Designing a nanobody against a sodium-translocating ATPase epsilon subunit

The starting design is a 119-residue nanobody that sits against strands and loops of the Na(+)-translocating ATPase subunit epsilon from Clostridia. Every structure and outcome here reflects a computed view of the interface, with nothing measured in a laboratory.

Target sequence: MKKYHLRITTPAGNIFDGDAVRLSVRGVMGDLAIMAGHIPFVTALEDGEIKIYLSDIEIKKITCSGGVLTVSKDMVQVLASTASYSQDV

Starting nanobody: QLQLVESGGGLVQAGGSLRLSCTASGRAIAMGWFRQGPGKEREFVALILRFGDSTYYADSVKGRFTISRDNAKNTLYLQMNSLKSEDTAVYYCAADDVITTDPEDYKYWGKGTRVTVSS

Computed backbone of the complex, before any changes:
């Protein structure tokens, strides 16, 4: 699976900064996934859980509020007011 | 399940125009067109996102093809102008809730509509 650079940032710093193969989020216009690609895109996120896929079986879960997702050619960024890792796998 | 039905393919002379349509049974974040020429792999043509006017085109069609959608009818369009023999292919409509131009990442596909561009 193709990897891309993902960064999740709060005012306190980066909570995630690394490679991912998929990011599943709840956008204000519906649930969506970000895969490697060249499509610029910006959306507000609903408060809740996002899933970072490091592989098809290795998933990190982060609960975010006040989030905005920005997708560019080489990097995907989530800027959030709050974010914390979930303990579930 | 999302079902996609393409229409509008046919035979057209080089330099001509053709408009493809794709009717969807539901909504998806991304809808796009891919094509497969004789003896070639399926390749990206154009993509549109459900909200905003976010569109993306393969370099080979930029300036000649226009993707659009009618959200009330759940219909995707591809206006193809200045057609060339190299545009001869089966054109497929694809949809999913993913932001990508890679055909391997799309789950839902139509059966395709054939476009033949003659000299």
């Amino acid at each position: 699976m193709k990897k891309y650079h993902l960064r999740i940032t709060t005012p306190a710093g980066n909570i995630f900064d690394g490679d991912a193969v998929r990011l599943s989020v709840r956008g204000v216009m519906g649930d969506l996934a970000i895969m490697a690609g060249h499509i610029p895109f910006v959306t507000a996120l609903e408060d809740g859980e996002i899933k970072i896929y490091l592989s098809d079986i290795e998933i990190k879960k982060i609960t975010c509020s006040g989030g905005v997702l920005t997708v560019s050619k080489d990097m995907v960024q989530v800027l959030a007011s709050t974010a914390s890792y979930s303990q579930d796998v | 399940q999302l079902q996609l039905v393409e229409s509008g393919g046919g035979l057209v002379q080089a330099g001509g125009s053709l408009r493809l349509s794709c009717t969807a049974s539901g909504r998806a974040i991304a809808m796009g067109w891919f094509r497969q020429g004789p003896g070639k792999e399926r390749e990206f043509v154009a993509l549109i996102l459900r909200f905003g006017d976010s569109t993306y085109y393969a370099d080979s069609v930029k300036g000649r093809f226009t993707i659009s959608r009618d959200n009330a009818k759940n219909t995707l369009y591809l206006q193809m102008n200045s057609l060339k023999s190299e545009d001869t292919a089966v054109y497929y409509c694809a949809a999913d809730d993913v932001i990508t131009t890679d055909p391997e990442d799309y789950k839902y596909w139509g059966k395709g509509t054939r476009v033949t561009v003659s000299s």

Numbering runs sequentially along each chain, without an antibody scheme. In the binder's third variable loop, CDR3, Asp97 and Ile99 form backbone-to-backbone hydrogen bonds with Ala33 in a target strand, while binder Val98 and Asp105 rest on target Met35. In and around CDR2, binder Leu47, Leu49, Phe51 and Tyr56 cover a hydrophobic surface made by target Met29, Ile39 and Phe41, and binder Arg50 hydrogen-bonds to the backbone of target Met29. Each candidate is made from the current lead, initially this design, and compared with it.

1. What do I29T and D97N together do to binding? Binder Ile29, in CDR1, only grazes target Met29, Asp31 and Leu32, while binder Asp97 pairs with the backbone of target Ala33. They are predicted to impair it, and the candidate has no reliable placement on the target. One change removes hydrophobic surface and the other a charge, and either could be responsible.

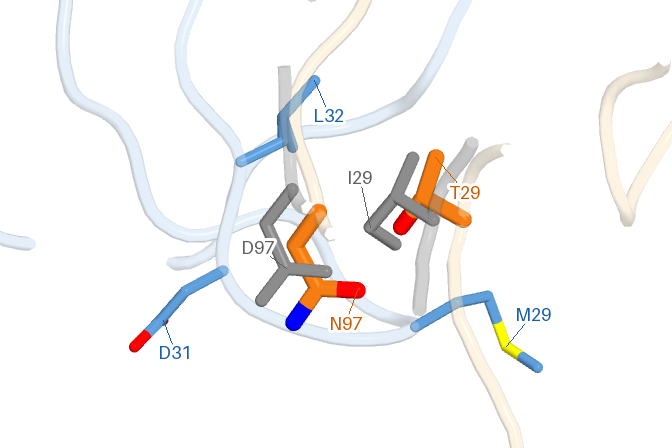
I29T and D97N are shown with target Met29, Asp31 and Leu32, with old side chains gray, new ones orange and target residues blue. In every panel, a dashed line is a polar contact in that particular model; the discussion ignores those that don't recur across predictions.

2. Is binding lost with I99V? Besides its backbone bond, binder Ile99 lies against target Leu32, Ile34 and Ile39. No, predicted binding is about the same, and the current lead stays. Valine keeps the bond to target Ala33 and the contacts with Ile34 and Ile39, trading Leu32 for Phe41. A slightly smaller beta-branched side chain apparently suits this hydrophobic patch about equally well.

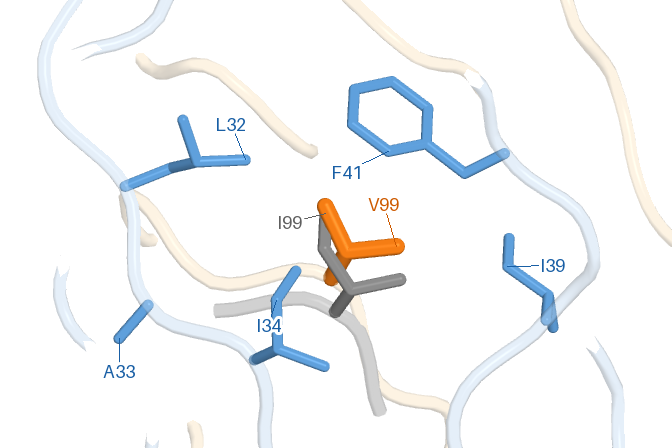
I99V is shown with target Leu32, Ala33, Ile34, Ile39 and Phe41.

3. What should we expect from D97Y, given that binder Asp97 holds target Ala33 through its backbone? Probably diminished binding, according to the prediction, with no dependable pose. Tyrosine has the same backbone groups to offer, so the side chain seems to matter indirectly, perhaps by influencing the shape of CDR3.

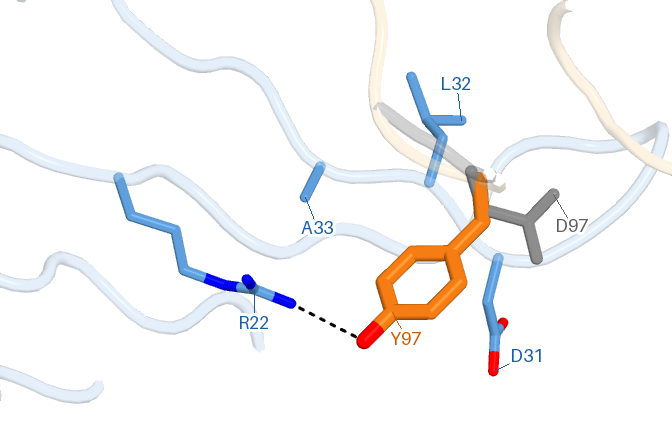
D97Y is shown with target Arg22, Asp31, Leu32 and Ala33.

4. Is binding tighter or looser after I99W and T100G? Binder Ile99 nestles among target Leu32, Ile34 and Ile39, and binder Thr100 just brushes target Met35 and Ala36. Looser, as modelled, and the nanobody's position becomes uncertain. Tryptophan may be too large, or glycine may make the loop too flexible, but the pair cannot separate these ideas.

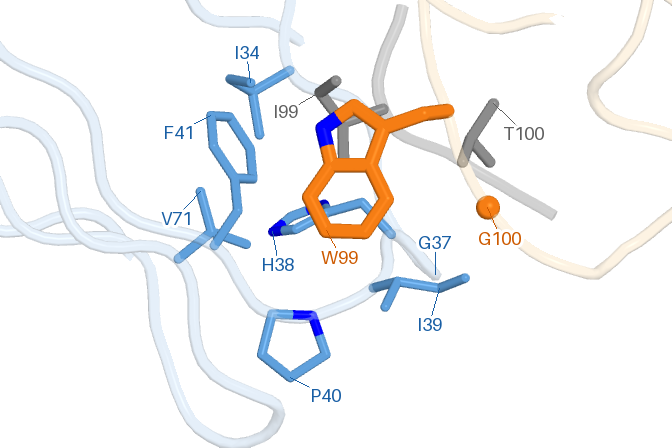
I99W and T100G are shown with target Ile34, His38, Ile39 and Phe41, among others.

5. What does V98A do to binding, where binder Val98 rests against target Met35? It impairs predicted binding, and no convincing pose emerges. Alanine lacks two of valine's methyl groups, so it probably offers the methionine too little nonpolar surface.

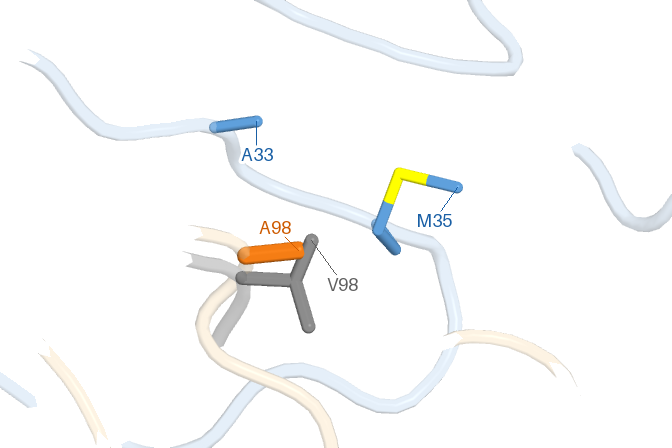
V98A is shown with target Ala33 and Met35.

6. Is binding lost with T101I, which replaces a binder threonine that scarcely reaches target Ile39? No, predicted binding improves, and this candidate becomes the current lead. Binder Ile101 lies against target Gly37 and forms a backbone-to-backbone hydrogen bond with it. Glycine allows a close approach, and the more hydrophobic isoleucine may settle there in a way that aligns the two backbones.

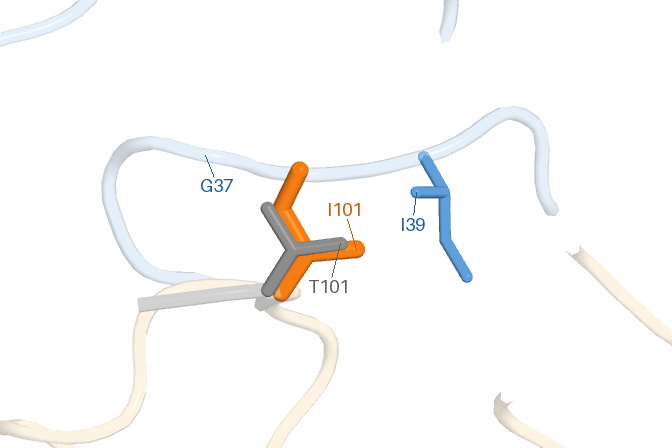
T101I is shown with target Gly37 and Ile39.

7. What is the expected outcome of F51M with D97Y? In the current lead, binder Phe51 leans on target Met29, and binder Asp97 still pairs with target Ala33. Binding is expected to diminish. Both new residues keep those contacts, but binder Ile99 loses its packing against target Leu32. The earlier result for D97Y alone makes it a suspect, although the share due to F51M is unknown.

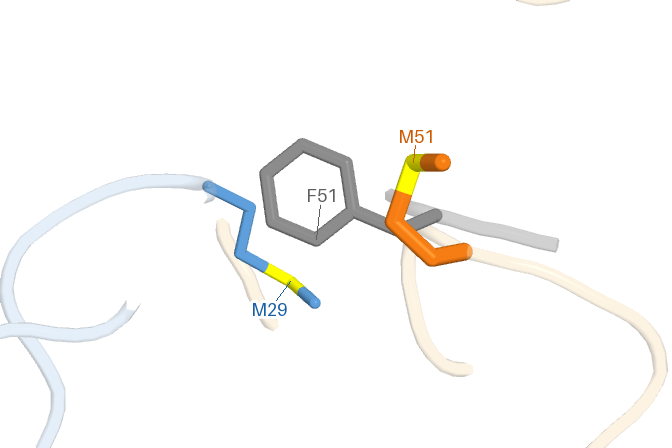
F51M is shown with target Met29.

8. Tighter or looser after R50S, at the binder arginine that hydrogen-bonds to the backbone of target Met29? Looser, by prediction. Serine hardly reaches that methionine, the hydrogen bond disappears, and binder Ile99 no longer presses on target Leu32. Serine can donate a hydrogen bond, but it is probably too short to span this gap.

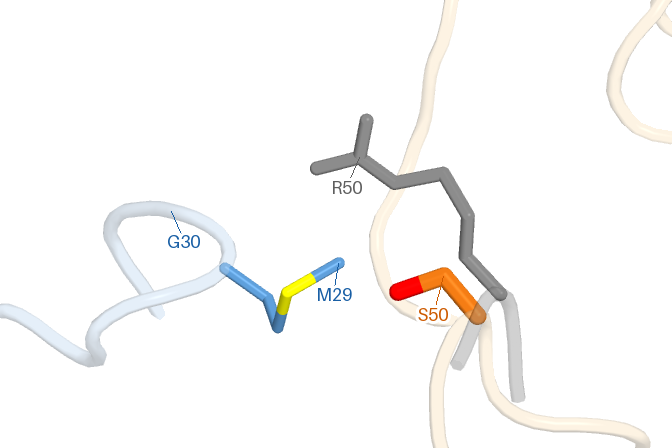
R50S is shown with target Met29 and Gly30.

9. How does V98G affect binding, given that binder Val98 still sits against target Met35? It greatly impairs predicted binding and leaves the pose unresolved. Glycine removes the side chain and frees the backbone. Together with the alanine result, this suggests that valine's bulk is needed to cover the methionine, and perhaps to keep the loop extended.

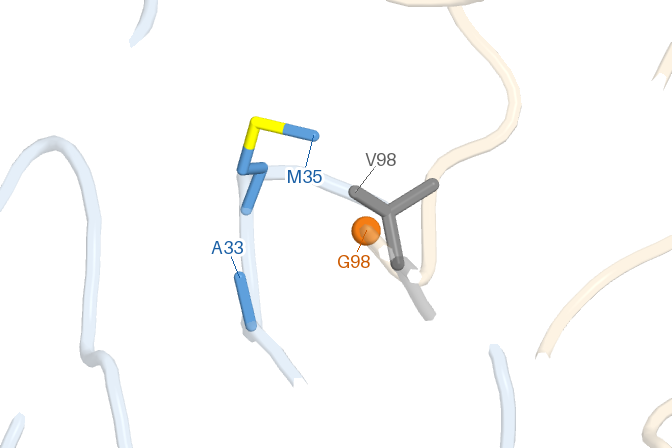
V98G is shown with target Ala33 and Met35.

10. Is binding lost with T100M? In the current lead, binder Thr100 contacts target Met35 and hydrogen-bonds to the backbone of target Ala36. Yes, predicted binding declines sharply, and the candidate cannot be placed with confidence. Methionine is longer and has no hydroxyl, so it likely fits poorly where a compact polar residue meets the target's loop.

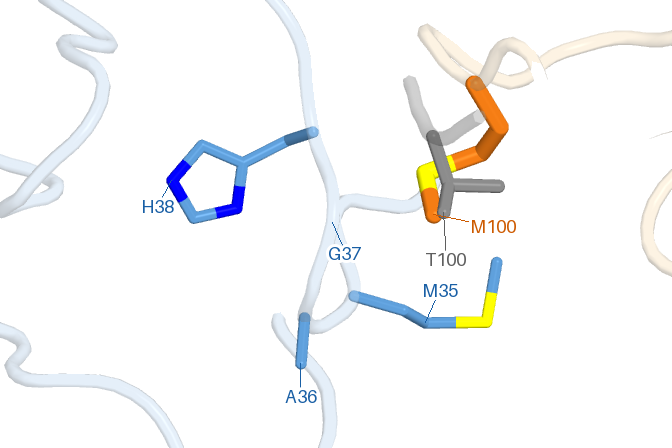
T100M is shown with target Met35, Ala36, Gly37 and His38.

11. What should we expect when R50W replaces the binder arginine bonded to the backbone of target Met29? The prediction is diminished binding. Tryptophan lies on that methionine without the hydrogen bond. Binder Ile29 gains contact with target Gly30, but binder Ile99 and Thr100 lose their packing on target Leu32 and Met35, respectively. Aromatic bulk seems a poor substitute for arginine's long polar reach.

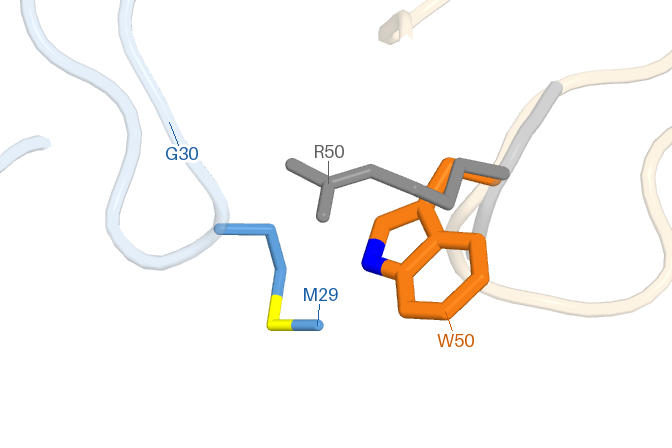
R50W is shown with target Met29 and Gly30.

12. Tighter or looser after F51I, where the binder's phenylalanine ring meets target Met29? Tighter, as computed, and the change joins T101I in the current lead. Isoleucine keeps the contact, and binder Ile29 now also packs against target Met29. The smaller branched side chain may let CDR1 and CDR2 close around the methionine together.

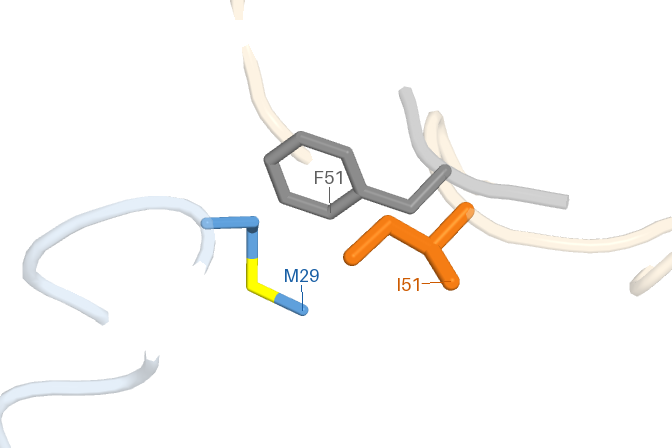
F51I is shown with target Met29.

13. What does Y56V do to binding? Binder Tyr56 now covers target Ile39 and Pro40 and hydrogen-bonds to the proline's backbone. The change is predicted to impair binding. Valine retains only target Ile39, which binder Leu49 now touches too. Tyrosine's reach and hydroxyl probably supply something that a short hydrophobic side chain cannot.

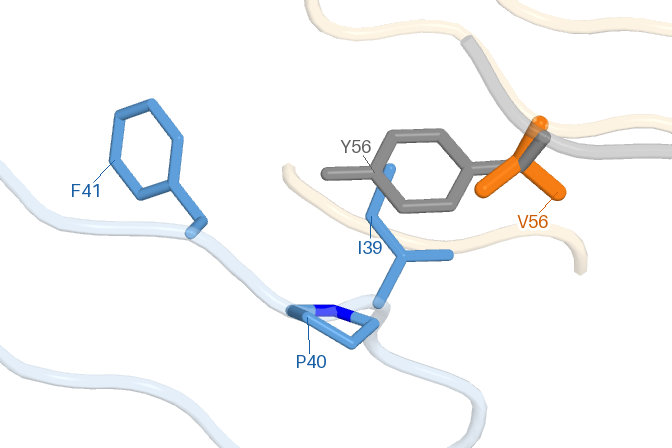
Y56V is shown with target Ile39, Pro40 and Phe41.

14. Is binding lost with I99L and T100Y? Binder Ile99 bonds to target Ala33 and contacts Leu32, Ile34 and Phe41, while binder Thr100 engages target Met35 and Ala36. Yes, modelled binding falls steeply, with no trustworthy pose. A large residue at binder position 100 may crowd the target's loop, as the methionine result suggests, but leucine's different branching could also contribute.

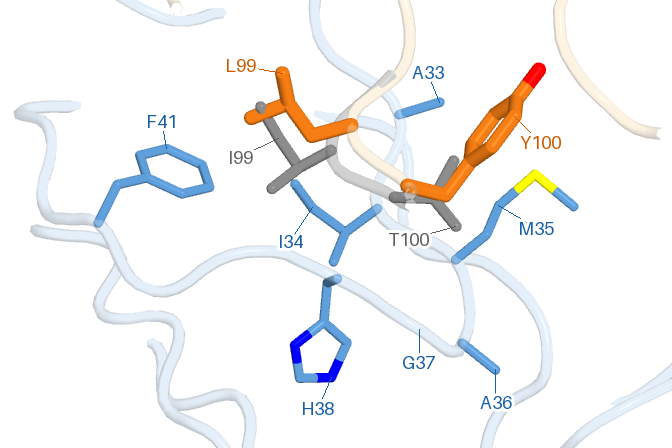
I99L and T100Y are shown with target Ala33 through His38 and Phe41.

15. What is the expected outcome of I99V with D102Y? Binder Ile99 has the contacts just described, and binder Asp102 forms a salt bridge with target Lys2. Binding is expected to improve greatly, and both changes enter the current lead. Binder Val99 pairs with the backbones of both target Ala33 and Met35 and touches target Ile34, His38 and Phe41. Binder Tyr102 gives up the salt bridge and spreads over target Lys2, Ala36 and Gly37. Elsewhere, binder Leu49 gains target Ile39 and binder Ile51 gains target Thr43, while binder Ile29 and Asp105 release target Met29 and Met35, respectively. CDR3 plausibly fits more closely along the target's loop. Since I99V alone made little difference in the starting design, the tyrosine or the combination may explain the gain, but D102Y is not tested separately.

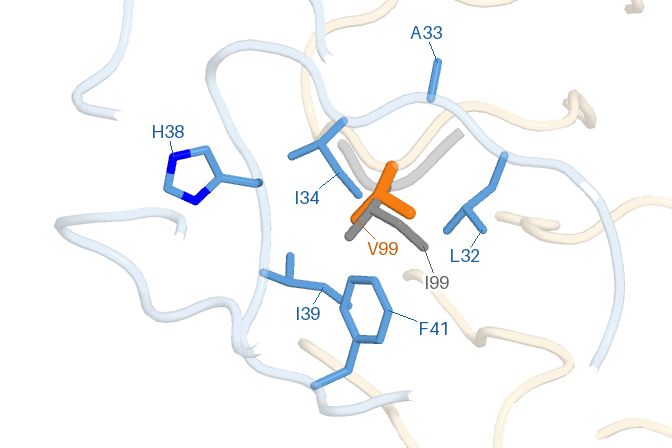
I99V is shown with target Leu32, Ala33, Ile34, His38, Ile39 and Phe41.

16. Tighter or looser after R50W and V98G? Binder Arg50 still bonds to the backbone of target Met29, and binder Val98 still meets target Met35. Much looser, the prediction says, and no clear pose remains. Each change was unfavorable alone in an earlier lead, so the remodelled interface apparently cannot make up for both.

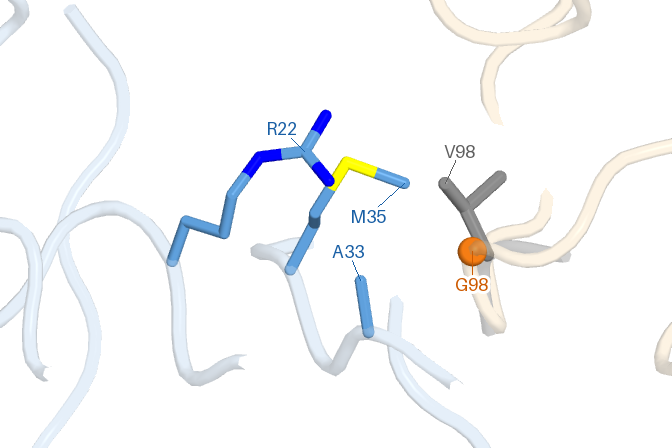
V98G is shown with target Arg22, Ala33 and Met35.

17. What does D97G do to binding, when the contact of binder Asp97 is a backbone bond to target Ala33? It severely impairs predicted binding, even though glycine keeps that bond. Binder Arg50 loses its bond to target Met29, and binder Val99 loses both its bond to target Met35 and its contact with target His38. Binder Ile29 and Asp105 regain their target methionines, which does not compensate. As with tyrosine here, the likely lesson is that aspartate supports a loop shape on which other contacts depend.

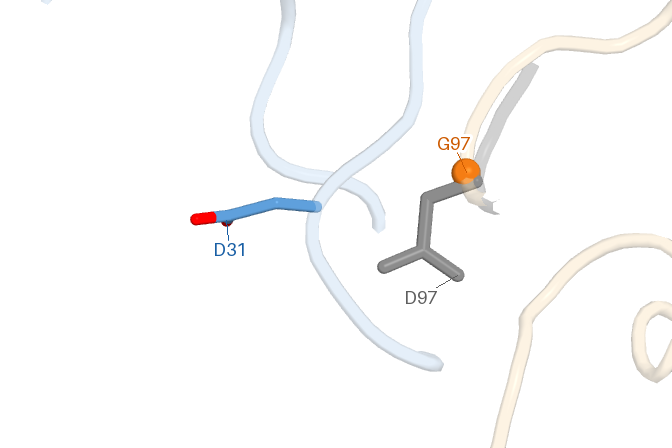
D97G is shown with target Asp31.

18. Is binding lost with L49R, where binder Leu49 lies against target Ile39 and Phe41? Yes, computed binding drops heavily, and the nanobody has no reliable placement. Arginine would bring a long, charged side chain onto a hydrophobic patch, where shedding its water is probably costly.

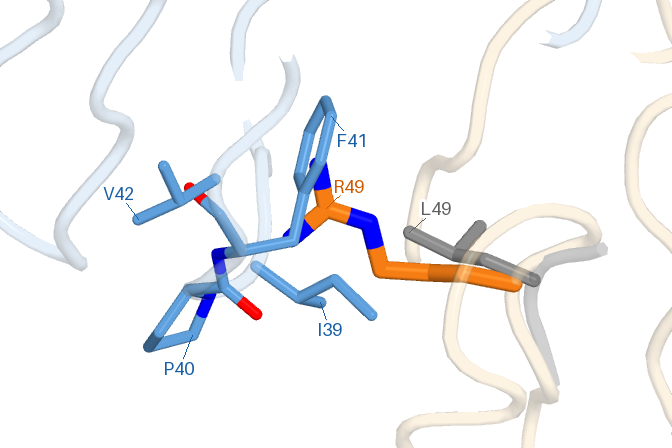
L49R is laid onto the earlier design's pose, beside target Ile39, Pro40, Phe41 and Val42.

The best design overall is candidate 15, carrying F51I, I99V, T101I and D102Y. It is predicted to bind far better than the starting design, and its interface is modelled with confidence.

Final nanobody: QLQLVESGGGLVQAGGSLRLSCTASGRAIAMGWFRQGPGKEREFVALILRIGDSTYYADSVKGRFTISRDNAKNTLYLQMNSLKSEDTAVYYCAADDVVTIYPEDYKYWGKGTRVTVSS

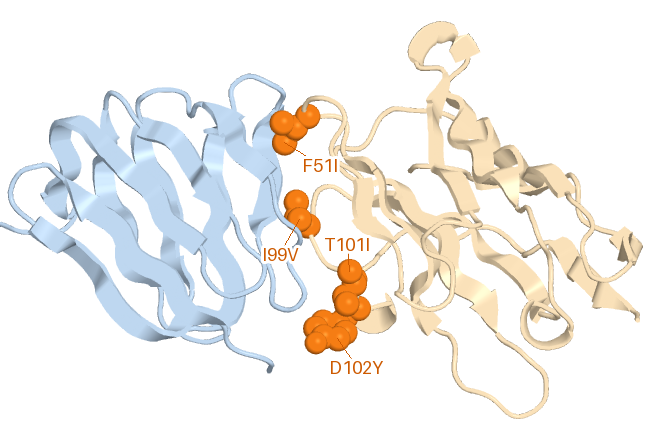
The final complex has the target in pale blue and the binder in pale orange, with side chains that differ from the start as orange spheres.

What, then, does this target want from a binder? The predictions favor a CDR3 that follows the target from Ala33 to Gly37, hydrogen-bonding to its backbone. Along the binder, they favor aspartate at 97, valine at 98 against target Met35, a beta-branched hydrophobic residue at 99, compact polar threonine at 100 and isoleucine at 101 against target Gly37. Tyrosine at 102 is favored in company with valine at 99, and in that design binder Glu104 supplies a salt bridge to target Lys2.

Around CDR2, the predictions favor binder Leu49 on target Ile39 and Phe41, binder Ile51 on target Met29, and binder Arg50 reaching that methionine's backbone. They also favor keeping binder Tyr56, which in the final model covers target Ile39 and hydrogen-bonds to target Lys73. They argue against glycine at binder positions 97 and 98, tyrosine at 97, shortening 98 or 56, bulk at 100, arginine at 49, and giving up the hydrogen bond at 50. Even where a contact runs through the backbone, the choice of side chain can strongly affect predicted binding.